# Editing a minibinder against a DUF192 domain-containing protein

The target is a DUF192 domain-containing protein from *Pelistega ratti*, possibly a single domain of it: MAKTSSIPEAPPHTITLHFPKQILTAEIVNNSTSRAKGLMFRQKLEKNTGMLFVFPDSQRRCFWMKNTFIPLSIAYIDHHHQIIDILDLHPLDETAICSSQPAMFALEVNQGWFDQHHIRVGDTINIPLLSAY

The starting minibinder has 91 residues: MEFLDSLSEDELAAYIIVYLASQLEDGRKFKFLFDGIKYTYVAKKGNIVIIRFIYNGKQIRITYDAKKDTFKYNASLETLREILRKLPRRV

This is the structural model for those sequences.
């Protein structure tokens, strides 16, 4: 039998998100498998970096921390680019942590990063159009 | 509510692919003998990924088209959920 190869890996894409007093470099995940993997197995998330989850539609979203070792905070973001929830995610916790309203995006960062930079529920994030993905 | 209960069939399939493909990303072959799951095989042709394994005596096939972001599989929602619950936590 011929050897098989692993699942195709999409090239990494990042965007710069501009907050009033800080920039964040976010890796974009916008297909089923990249969203499912998320930050699993990673040992660290560099300072002022994150992961922007892009969904195909606006629905209630739930996240867990299975196989995820980095303490995180998540912002759920609606289709108007407004933050609707900011929640802490604890390493290896398989409890579902869900948005309170339909979300089009989710942004994961190191735990405490939103609070440190005074980013709150109700803030609008400038998310460029991501149609190339 | 349990996280896996919040997932669609396609989302469950995506997690199964991510977990099983991560076991093979360094070129290692493996077989589980784990709660009825055994003999995992991954094939890739272009943008198509096929994962085959045996669960409770039945061959399960999940096909993923990475370009279209679409899935085909021969398992029910409940079977996909059961499989994902039983996969080991370690890479």
């Amino acid at each position: 039998m011929a050897k098989t190869s692993s699942i195709p890996e999409a090239p990494p894409h990042t965007i710069t998100l501009h907050f009033p007093k800080q920039i964040l470099t976010a890796e974009i995940v916008n297909n089923s498998t990249s969203r499912a993997k998320g930050l699993m197995f990673r040992q660290k998330l560099e300072k002022n970096t994150g992961m922007l989850f892009v969904f195909p539609d606006s629905q209630r979203r739930c996240f867990w921390m299975k196989n995820t070792f980095i303490p995180l905070s998540i912002a759920y973001i609606d289709h108007h680019h407004q933050i609707i929830d900011i929640l802490d995610l604890h390493p290896l916790d398989e409890t579902a942590i869900c948005s309170s309203q339909p979300a089009m995006f989710a942004l994961e960062v190191n735990q405490g990063w939103f609070d440190q930079h005074h980013i709150r529920v109700g803030d609008t994030i400038n998310i460029p159009l991501l149609s190339a993905y | 509510m349990e996280f896996l209960d919040s997932l669609s069939e396609d989302e469950l399939a995506a997690y199964i692919i991510v977990y099983l493909a991560s076991q093979l990303e360094d070129g290692r072959k493996f077989k589980f003998l784990f709660d009825g799951i055994k003999y995992t095989y991954v094939a890739k042709k272009g943008n198509i990924v096929i994962i085959r394994f045996i669960y409770n005596g039945k061959q399960i096939r999940i096909t993923y088209d990475a370009k279209k972001d679409t899935f085909k599989y021969n398992a029910s929602l409940e079977t996909l959920r059961e499989i994902l619950r039983k996969l080991p936590r370690r890479v």

The site spans a target helix, bearing Ser32, Thr33, Ala36 and Lys37, and loops that present Met40, Phe41, Cys62, Phe63, Trp64 and Ala96. The binder's first helix lies against the loops around target Trp64, its second runs along the target helix, and its fourth strand meets target Asn31 and Ser32. Below, residues belong to the binder unless marked as the target's.

All structures here are computed, and their implications for binding are estimates that no experiment has checked.

## Step 1: p.Met1Phe + p.Glu25Arg + p.Phe71Tyr

The N-terminal Met1 grazes target Arg60, Cys62 and Ala96, while Glu25 in helix 2 skims target Ser6. Phe71, in strand 4, rests on target Ser32.

The combination is predicted to destabilize the complex and is dropped. Phe1 reaches target Cys62 and Cys98, and Tyr71 hydrogen-bonds to target Ser32, but Lys44 leaves target Pro8. These mostly added contacts do not explain the loss.

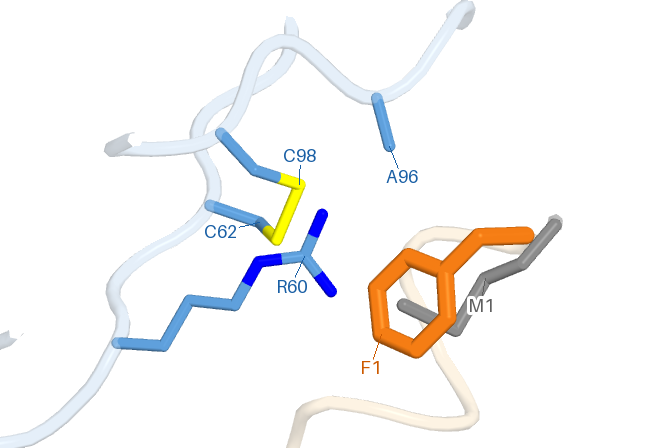
p.Met1Phe beside target Arg60, Cys62, Ala96 and Cys98, with the old side chain gray, the new one orange and target residues blue. Dashes in these pictures mark polar contacts in a single prediction; the description keeps to bonds found in a majority of the models.

## Step 2: p.Met1Glu + p.Ala14Lys + p.Lys44Leu

Met1 is peripheral, Ala14 in helix 2 sits against target Ser32 and Thr33, and Lys44 in strand 1 meets target Ser5 and Pro8.

A large predicted loss follows, so the starting design stays. The variant cannot be placed reliably, leaving its contacts unknown. One possibility is that a long, charged lysine cannot fit where alanine meets the target helix.

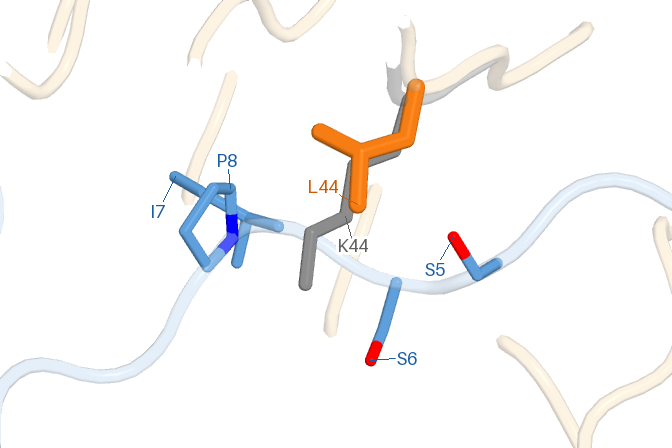
p.Lys44Leu overlaid on the earlier pose, near target Ser5, Ser6, Ile7 and Pro8.

## Step 3: p.Leu4Ala + p.Tyr15Arg + p.Ala21Lys + p.Leu87Pro

Leu4 in helix 1 touches target Trp64. In helix 2, Tyr15 covers target Ala36, Met40 and Trp64, and Ala21 meets target Ile7. The loop residue Leu87 brushes target Lys66.

The modelled interaction gets much weaker, with no dependable binding geometry. Trimming leucine and placing charges against nonpolar partners probably spoils hydrophobic packing, though no single edit can be blamed.

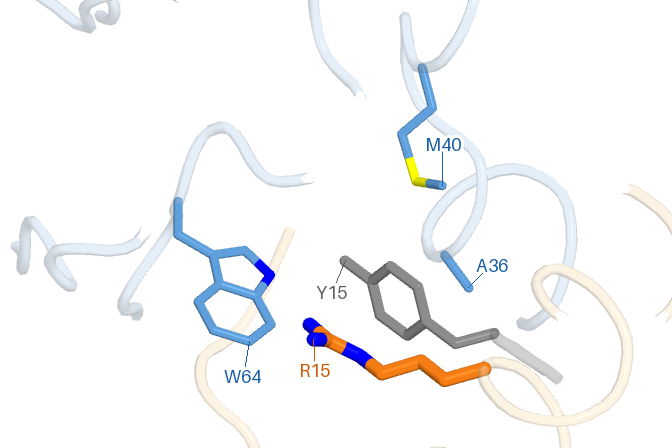
p.Tyr15Arg with target Ala36, Met40 and Trp64.

## Step 4: p.Leu24Ile + p.Phe71Trp

Leu24 in helix 2 only just reaches target Ser6, and Phe71 lies against target Ser32.

This pair is expected to reduce affinity. Ile24 remains marginal, while Trp71 adds a hydrogen bond to target Ser32 and contact with target Thr33. Elsewhere, Val91 loses target Phe41. The bulkier ring may shift how the binder sits, offsetting its local gains.

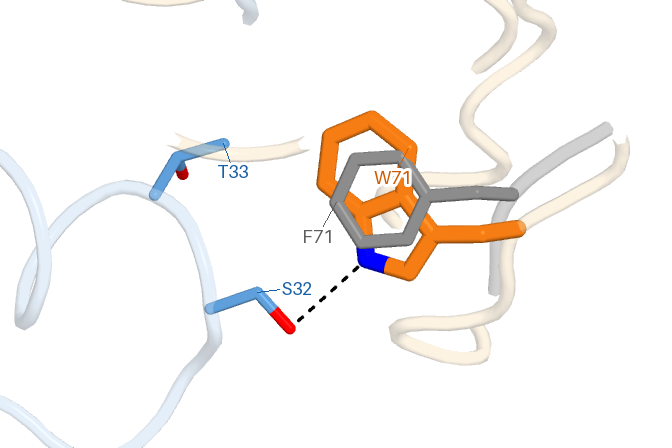
p.Phe71Trp next to target Ser32 and Thr33.

## Step 5: p.Phe3Leu + p.Tyr15His + p.Val18Ala + p.Val42Ile

Phe3 in helix 1 nestles among target Cys62, Phe63, Trp64 and Ala96. Tyr15 spans target Ala36, Met40 and Trp64, and nearby Val18 meets target Thr33 and Lys37. Val42 in strand 1 has no lasting partner.

The result is a predicted loss. Leu3 misses target Phe63, His15 misses target Met40, and Ala18 trades target Thr33 for Ala36. The smaller side chains likely fill the site less well, despite new contacts elsewhere with target Phe41.

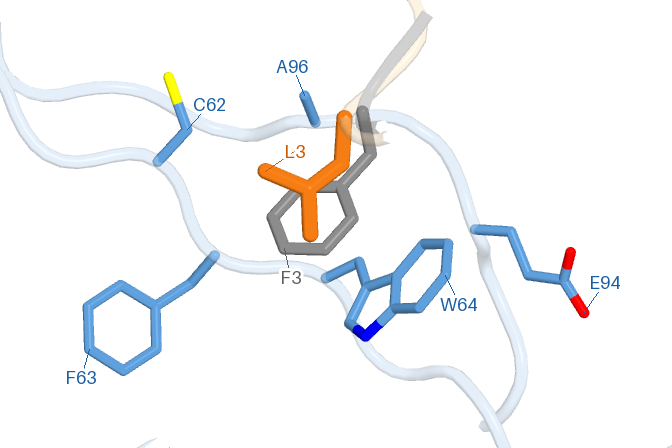
p.Phe3Leu among target Cys62, Phe63, Trp64 and Ala96.

## Step 6: p.Met1Asn + p.Leu4Ile + p.Val42Met

Met1 lightly touches target Arg60, Cys62 and Ala96, Leu4 leans on target Trp64, and Val42 makes no consistent contact.

These edits are predicted to stabilize the complex, and all are carried forward. Ile4 keeps target Trp64, while Asn1 skims target Trp64 and Glu94. The clearer additions lie elsewhere: Glu2 meets target Ala96, Tyr64 meets target Ile7, and the Pro88 backbone hydrogen-bonds to target Lys66, although Tyr15 loses target Met40. The benefit may come from the binder settling differently.

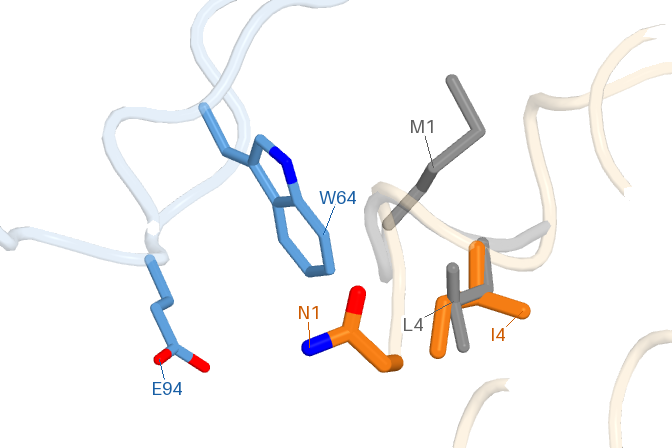
p.Met1Asn + p.Leu4Ile near target Trp64 and Glu94, with the old binder overlaid on the new pose.

## Step 7: p.Tyr19Ile + p.Lys44Pro

In the best design so far, Tyr19 in helix 2 grazes target Asn67, and Lys44 lies against target Ser6.

The modelled interaction gets stronger, and both edits are kept. Ile19 presses against target Lys66, while Pro44 brushes target Pro8. Tyr15 regains target Met40 and Leu84 reaches target Trp64, as some outlying contacts disappear. Isoleucine may suit the hydrocarbon stem of that lysine, though its contribution is not isolated.

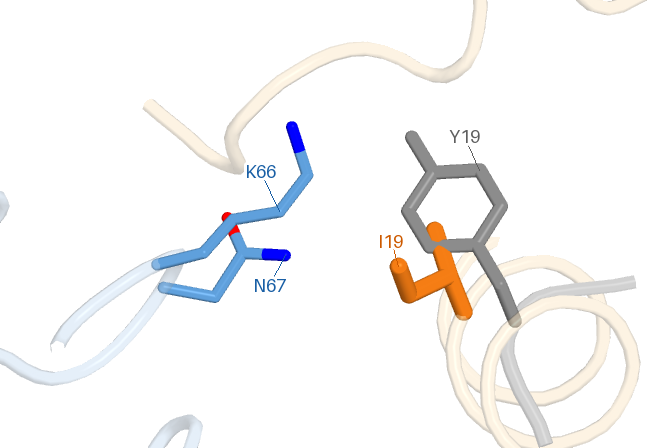
p.Tyr19Ile beside target Lys66 and Asn67.

## Step 8: p.Phe3Val + p.Val18Ile + p.Ala21Val + p.Met42Phe

Phe3 occupies the patch around target Phe63, and Val18 touches target Thr33 and Lys37. Ala21 and Met42 meet target Ile7 and Ser6, respectively.

Affinity is expected to fall. Val3 loses target Phe63, as leucine did, and Phe42 has no stable partner. Ile18 and Val21 add contacts near the target's N-terminus, and Glu2 forms a salt bridge with target Arg60. Such additions may be poor compensation for an aromatic ring at position 3.

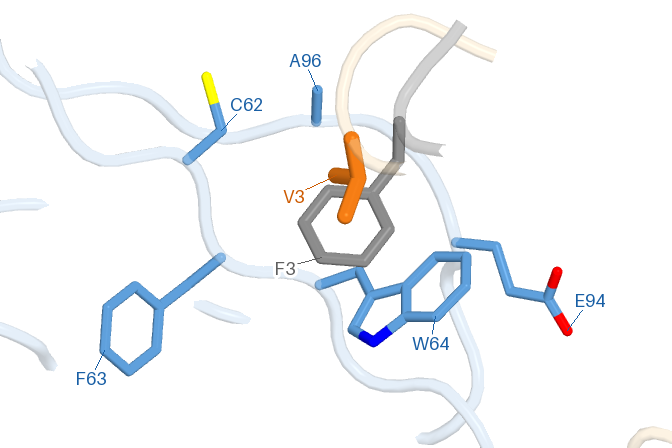
p.Phe3Val with target Cys62, Phe63, Trp64 and Ala96.

## Step 9: p.Asn1Leu + p.Arg90Gly

Asn1 skims target Trp64 and Glu94. Arg90, in the C-terminal loop, lies across target Phe41 and Phe69, and its backbone hydrogen-bonds to target Asn67.

Predicted binding is essentially unchanged, and neither edit is adopted. Leu1 grazes target Ala96. Gly90 gives up the packing but keeps the hydrogen bond, suggesting that the backbone matters more here than the side chain.

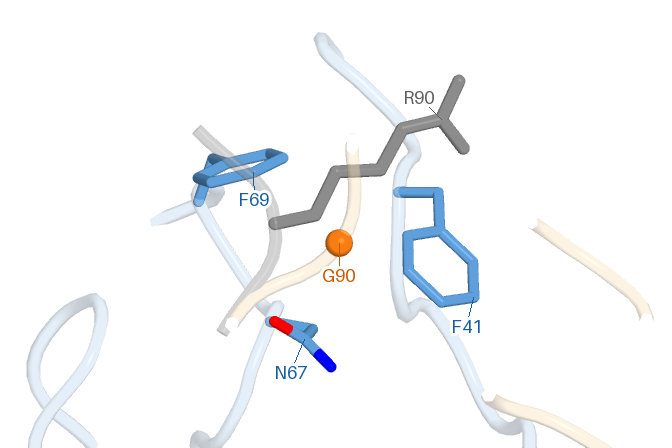
p.Arg90Gly near target Phe41, Asn67 and Phe69.

## Step 10: p.Phe3Ala + p.Ile17Glu + p.Asp69Pro + p.Pro88Asp

Phe3 fills the patch around target Phe63, and Ile17 in helix 2 touches target Ile7. Asp69 in strand 4 hydrogen-bonds to both the backbone and side chain of target Ser32. Pro88 brushes target Lys66 and Asn67.

The predicted loss is large, and the binder's placement becomes uncertain. Alanine removes most of a hydrophobic contact and proline cannot reproduce aspartate's hydrogen bonds, so separate anchors may fail together.

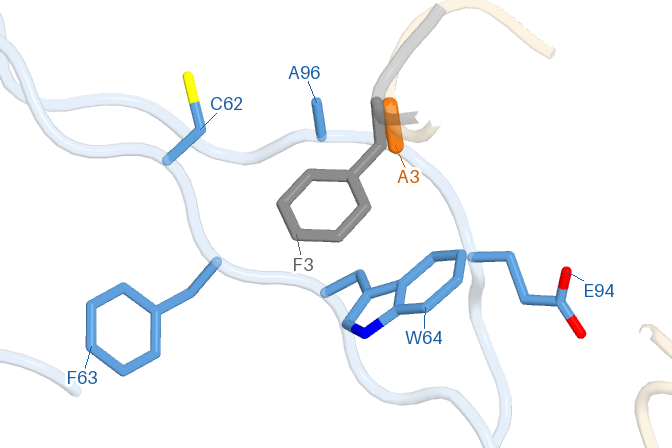
p.Phe3Ala overlaid on the earlier pose, with target Cys62, Phe63, Trp64 and Ala96.

## Step 11: p.Phe3Glu + p.Ile4Val + p.Asn47Glu + p.Phe71Tyr

Phe3 and Ile4 share target Trp64, Phe71 now covers target Ser32 and Thr33, and the loop residue Asn47 has no regular partner.

This set is predicted to destabilize the complex severely, and no trustworthy arrangement emerges. A plausible cause is the cost of burying glutamate's charge in the largely nonpolar patch around position 3.

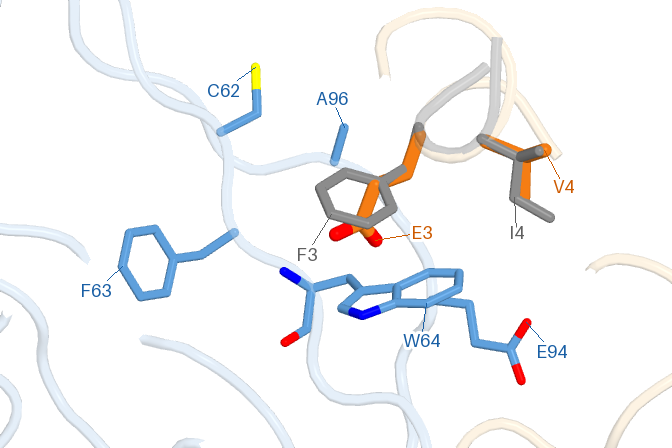
p.Phe3Glu + p.Ile4Val overlaid on the earlier pose, near target Cys62, Phe63, Trp64 and Glu94.

## Step 12: p.Ser22Glu + p.Pro44Lys + p.Ala66Glu

Ser22 in helix 2 touches target Phe41, Pro44 grazes target Pro8, and Ala66 sits in a loop without persistent contact.

The edits bring a predicted gain and enter the best design so far. Glu22 keeps target Phe41 and forms a salt bridge with target Lys37. The restored Lys44 and new Glu66 both meet target Pro8, while the binder's tail adds contacts with target Asn67 and Phe41. Charge pairing and broader packing may both contribute.

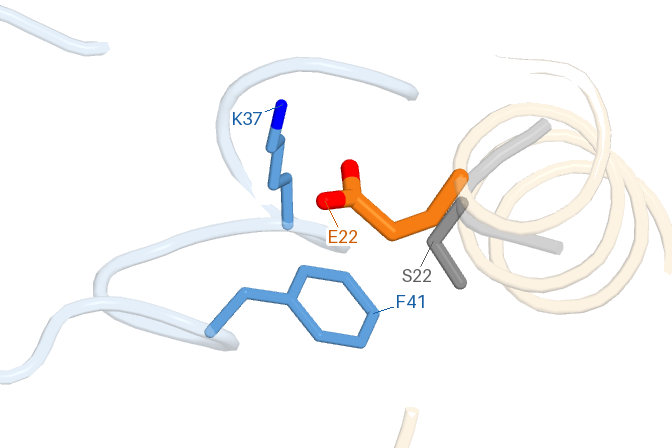
p.Ser22Glu beside target Lys37 and Phe41.

## Step 13: p.Glu22Leu + p.Arg90Met

Glu22 pairs with target Lys37 and touches target Phe41, while the Arg90 backbone bonds to target Asn67.

The modelled interaction weakens. Leu22 touches both partners but cannot form a salt bridge. Met90 keeps the backbone bond and meets target Phe41, yet Pro88 loses target Asn67 and Val91 loses target Phe41. The missing charge pair and rearranged tail could share responsibility.

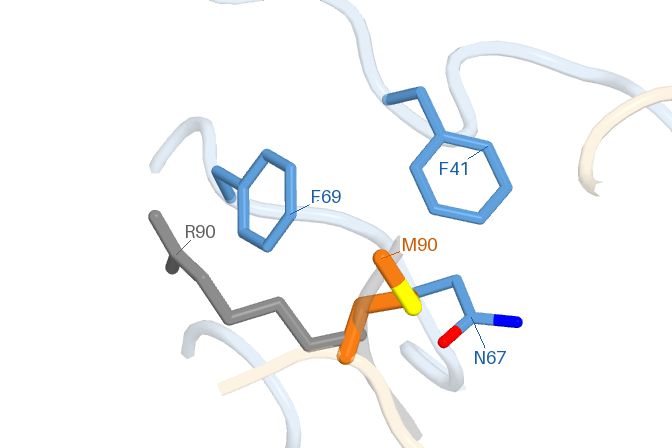
p.Arg90Met with target Phe41, Asn67 and Phe69.

## Step 14: p.Ala21Asn + p.Glu25Lys + p.Ala43Lys

Ala21 rests on target Ile7. Neither Glu25 nor Ala43, in strand 1, consistently reaches the target.

Expected affinity stays about level, so the edits are set aside. Asn21 still meets target Ile7, and the lysines find no partner, which may explain the tolerance. The same Pro88 and Val91 contacts vanish as in step 13, suggesting that they are dispensable.

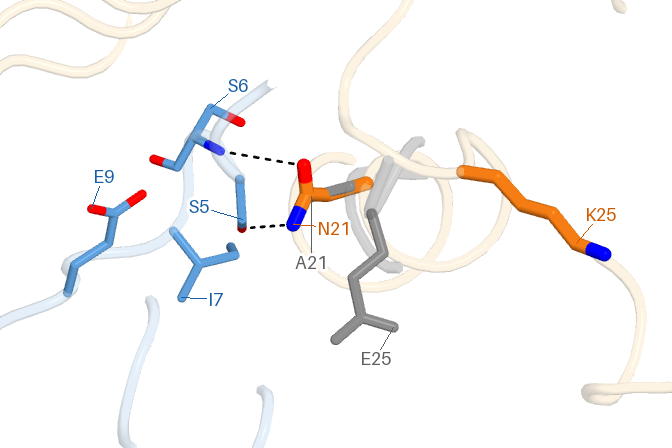
p.Ala21Asn + p.Glu25Lys near target Ser5, Ser6, Ile7 and Glu9.

## Step 15: p.Tyr15Phe + p.Glu22Tyr

Tyr15 lies against target Ala36, Met40 and Trp64, and Glu22 engages target Lys37 and Phe41.

There is no clear predicted gain or loss, and the best design so far stands. Phe15 preserves the same packing, implying that the ring is the useful feature. Tyr22 retains only target Phe41, so the salt bridge appears replaceable, at least in this pairing.

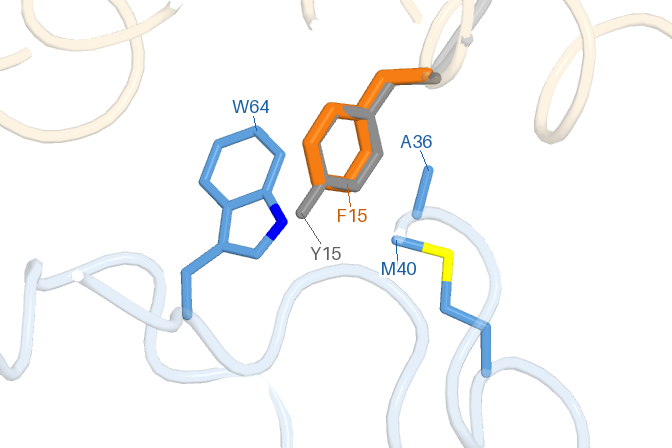
p.Tyr15Phe against target Ala36, Met40 and Trp64.

## Step 16: p.Glu22Arg + p.Glu25Met + p.Asp69Asn + p.Arg90Gln

Glu22 pairs with target Lys37, Glu25 is unengaged, Asp69 grips target Ser32 beside Asn31, and the Arg90 backbone bonds to target Asn67.

The changes are expected to reduce affinity sharply. Asn69 keeps the bond to the backbone of target Ser32 but loses the one to its side chain. Arg22 forfeits the salt bridge, while Gln90 retains its backbone bond. A looser hold on the serine and repulsion between Arg22 and target Lys37 are both plausible causes.

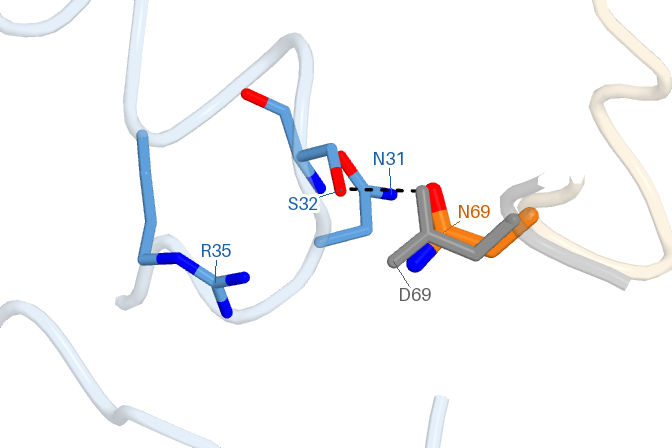
p.Asp69Asn beside target Asn31, Ser32 and Arg35.

## Step 17: p.Ser6Met + p.Tyr39Gly + p.Tyr41Ser + p.Arg89His

Ser6 in helix 1, Tyr39 in a loop and Tyr41 in strand 1 currently lack stable contacts. In the tail, Arg89 makes a salt bridge with target Glu94 and a backbone hydrogen bond with target Asn67.

This set is expected to enhance affinity and is carried forward. Met6 reaches target Cys62 and Ala96, and Phe30 and Arg90 gain target Phe41. Gly39 and Ser41 remain unengaged. His89 merely brushes target Asn67, and several tail hydrogen bonds disappear. Added nonpolar packing may outweigh the lost polar contacts, which must compete with water.

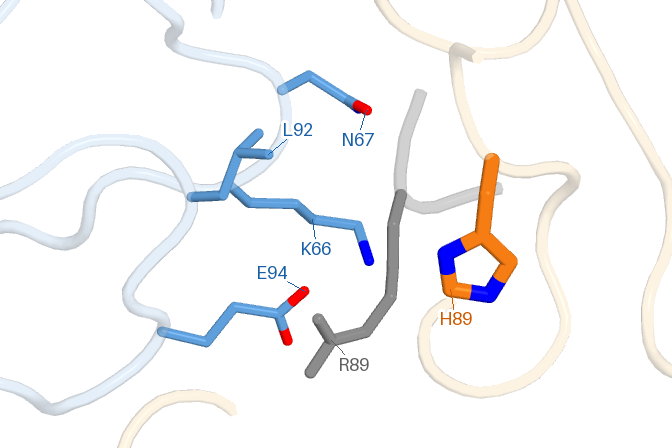
p.Arg89His near target Lys66, Asn67, Leu92 and Glu94.

## Step 18: p.Ile19Leu + p.Phe53Val + p.Leu77Lys + p.Arg90Leu

Ile19 leans on target Lys66, and Arg90 contacts target Phe41, Asn67 and Phe69. Phe53 in strand 2 and Leu77 in helix 3 have no regular target partner.

The complex is predicted to become less stable. Leu19 makes only glancing contacts, Leu90 loses the backbone bond to target Asn67, and the Glu22 salt bridge disappears. These losses may add up, and the edits at 53 and 77 could also disturb the binder's fold.

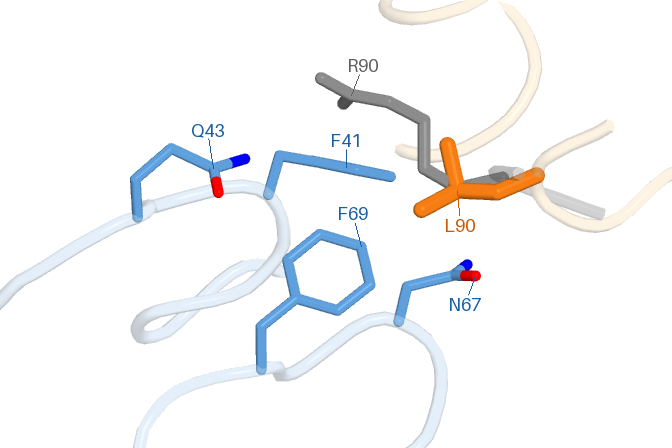
p.Arg90Leu with target Phe41, Gln43, Asn67 and Phe69.

## Step 19: p.Tyr15Ala + p.Phe30Met + p.Phe71Tyr + p.Arg90Glu

Tyr15 covers target Ala36, Met40 and Trp64, now also hydrogen-bonding to the tryptophan. The loop residues Phe30 and Arg90 share target Phe41, and Phe71 meets target Ser32 and Thr33.

The modelled interaction gets far weaker. Ala15 only grazes target Ala36, Met30 disengages, and Glu90 moves to target Leu92. Tyr71 bonds to target Ser32 but loses target Thr33. Removing the central ring at position 15 probably contributes, alongside the lost packing around target Phe41.

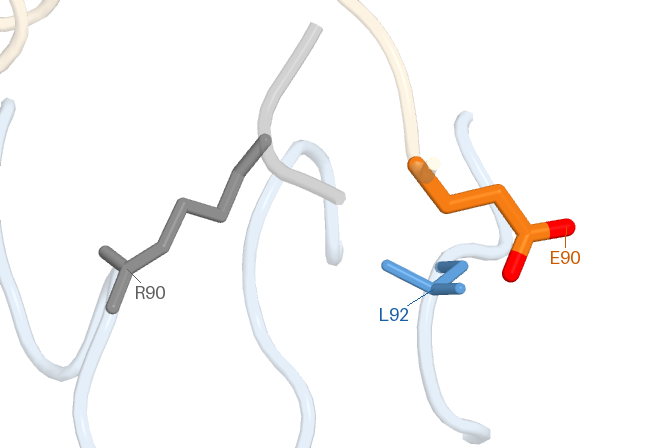
p.Arg90Glu near target Leu92, with the old binder overlaid on the new pose.

## The final design and what the target wants

The best design overall comes from step 17, with a large predicted gain over the start. It carries p.Met1Asn + p.Leu4Ile + p.Ser6Met + p.Tyr19Ile + p.Ser22Glu + p.Tyr39Gly + p.Tyr41Ser + p.Val42Met + p.Ala66Glu + p.Arg89His.

Its sequence is: NEFIDMLSEDELAAYIIVILAEQLEDGRKFKFLFDGIKGTSMAKKGNIVIIRFIYNGKQIRITYDEKKDTFKYNASLETLREILRKLPHRV

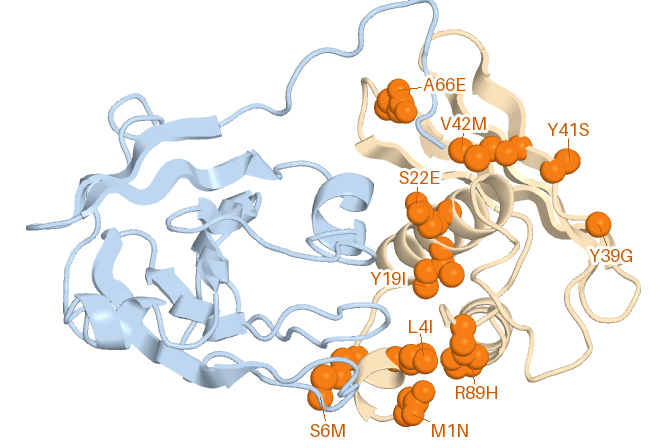
The final complex, with the target pale blue, the binder pale orange and side chains that differ from the start as orange spheres.

Because the edits come in groups, preferences at single positions are inferences. The predictions favor broad hydrophobic coverage around target Cys62, Phe63, Trp64 and Ala96, supplied by an aromatic Phe3 with support from Ile4, Met6 and Leu84. Along helix 2, they favor a small residue at 14, tyrosine or phenylalanine at 15, and branched nonpolar side chains such as Val18 and Ile19.

The favored polar contacts are Asp69 with target Ser32 and the backbone of residue 90 with target Asn67. Glu22 suits target Lys37, although its salt bridge appears replaceable.

The predictions argue against shrinking or charging positions 3 and 15, placing lysine at 14 or arginine at 22, and replacing Asp69. They also favor keeping Phe71: every variant with tyrosine or tryptophan there shows a predicted loss, even when it gains a hydrogen bond.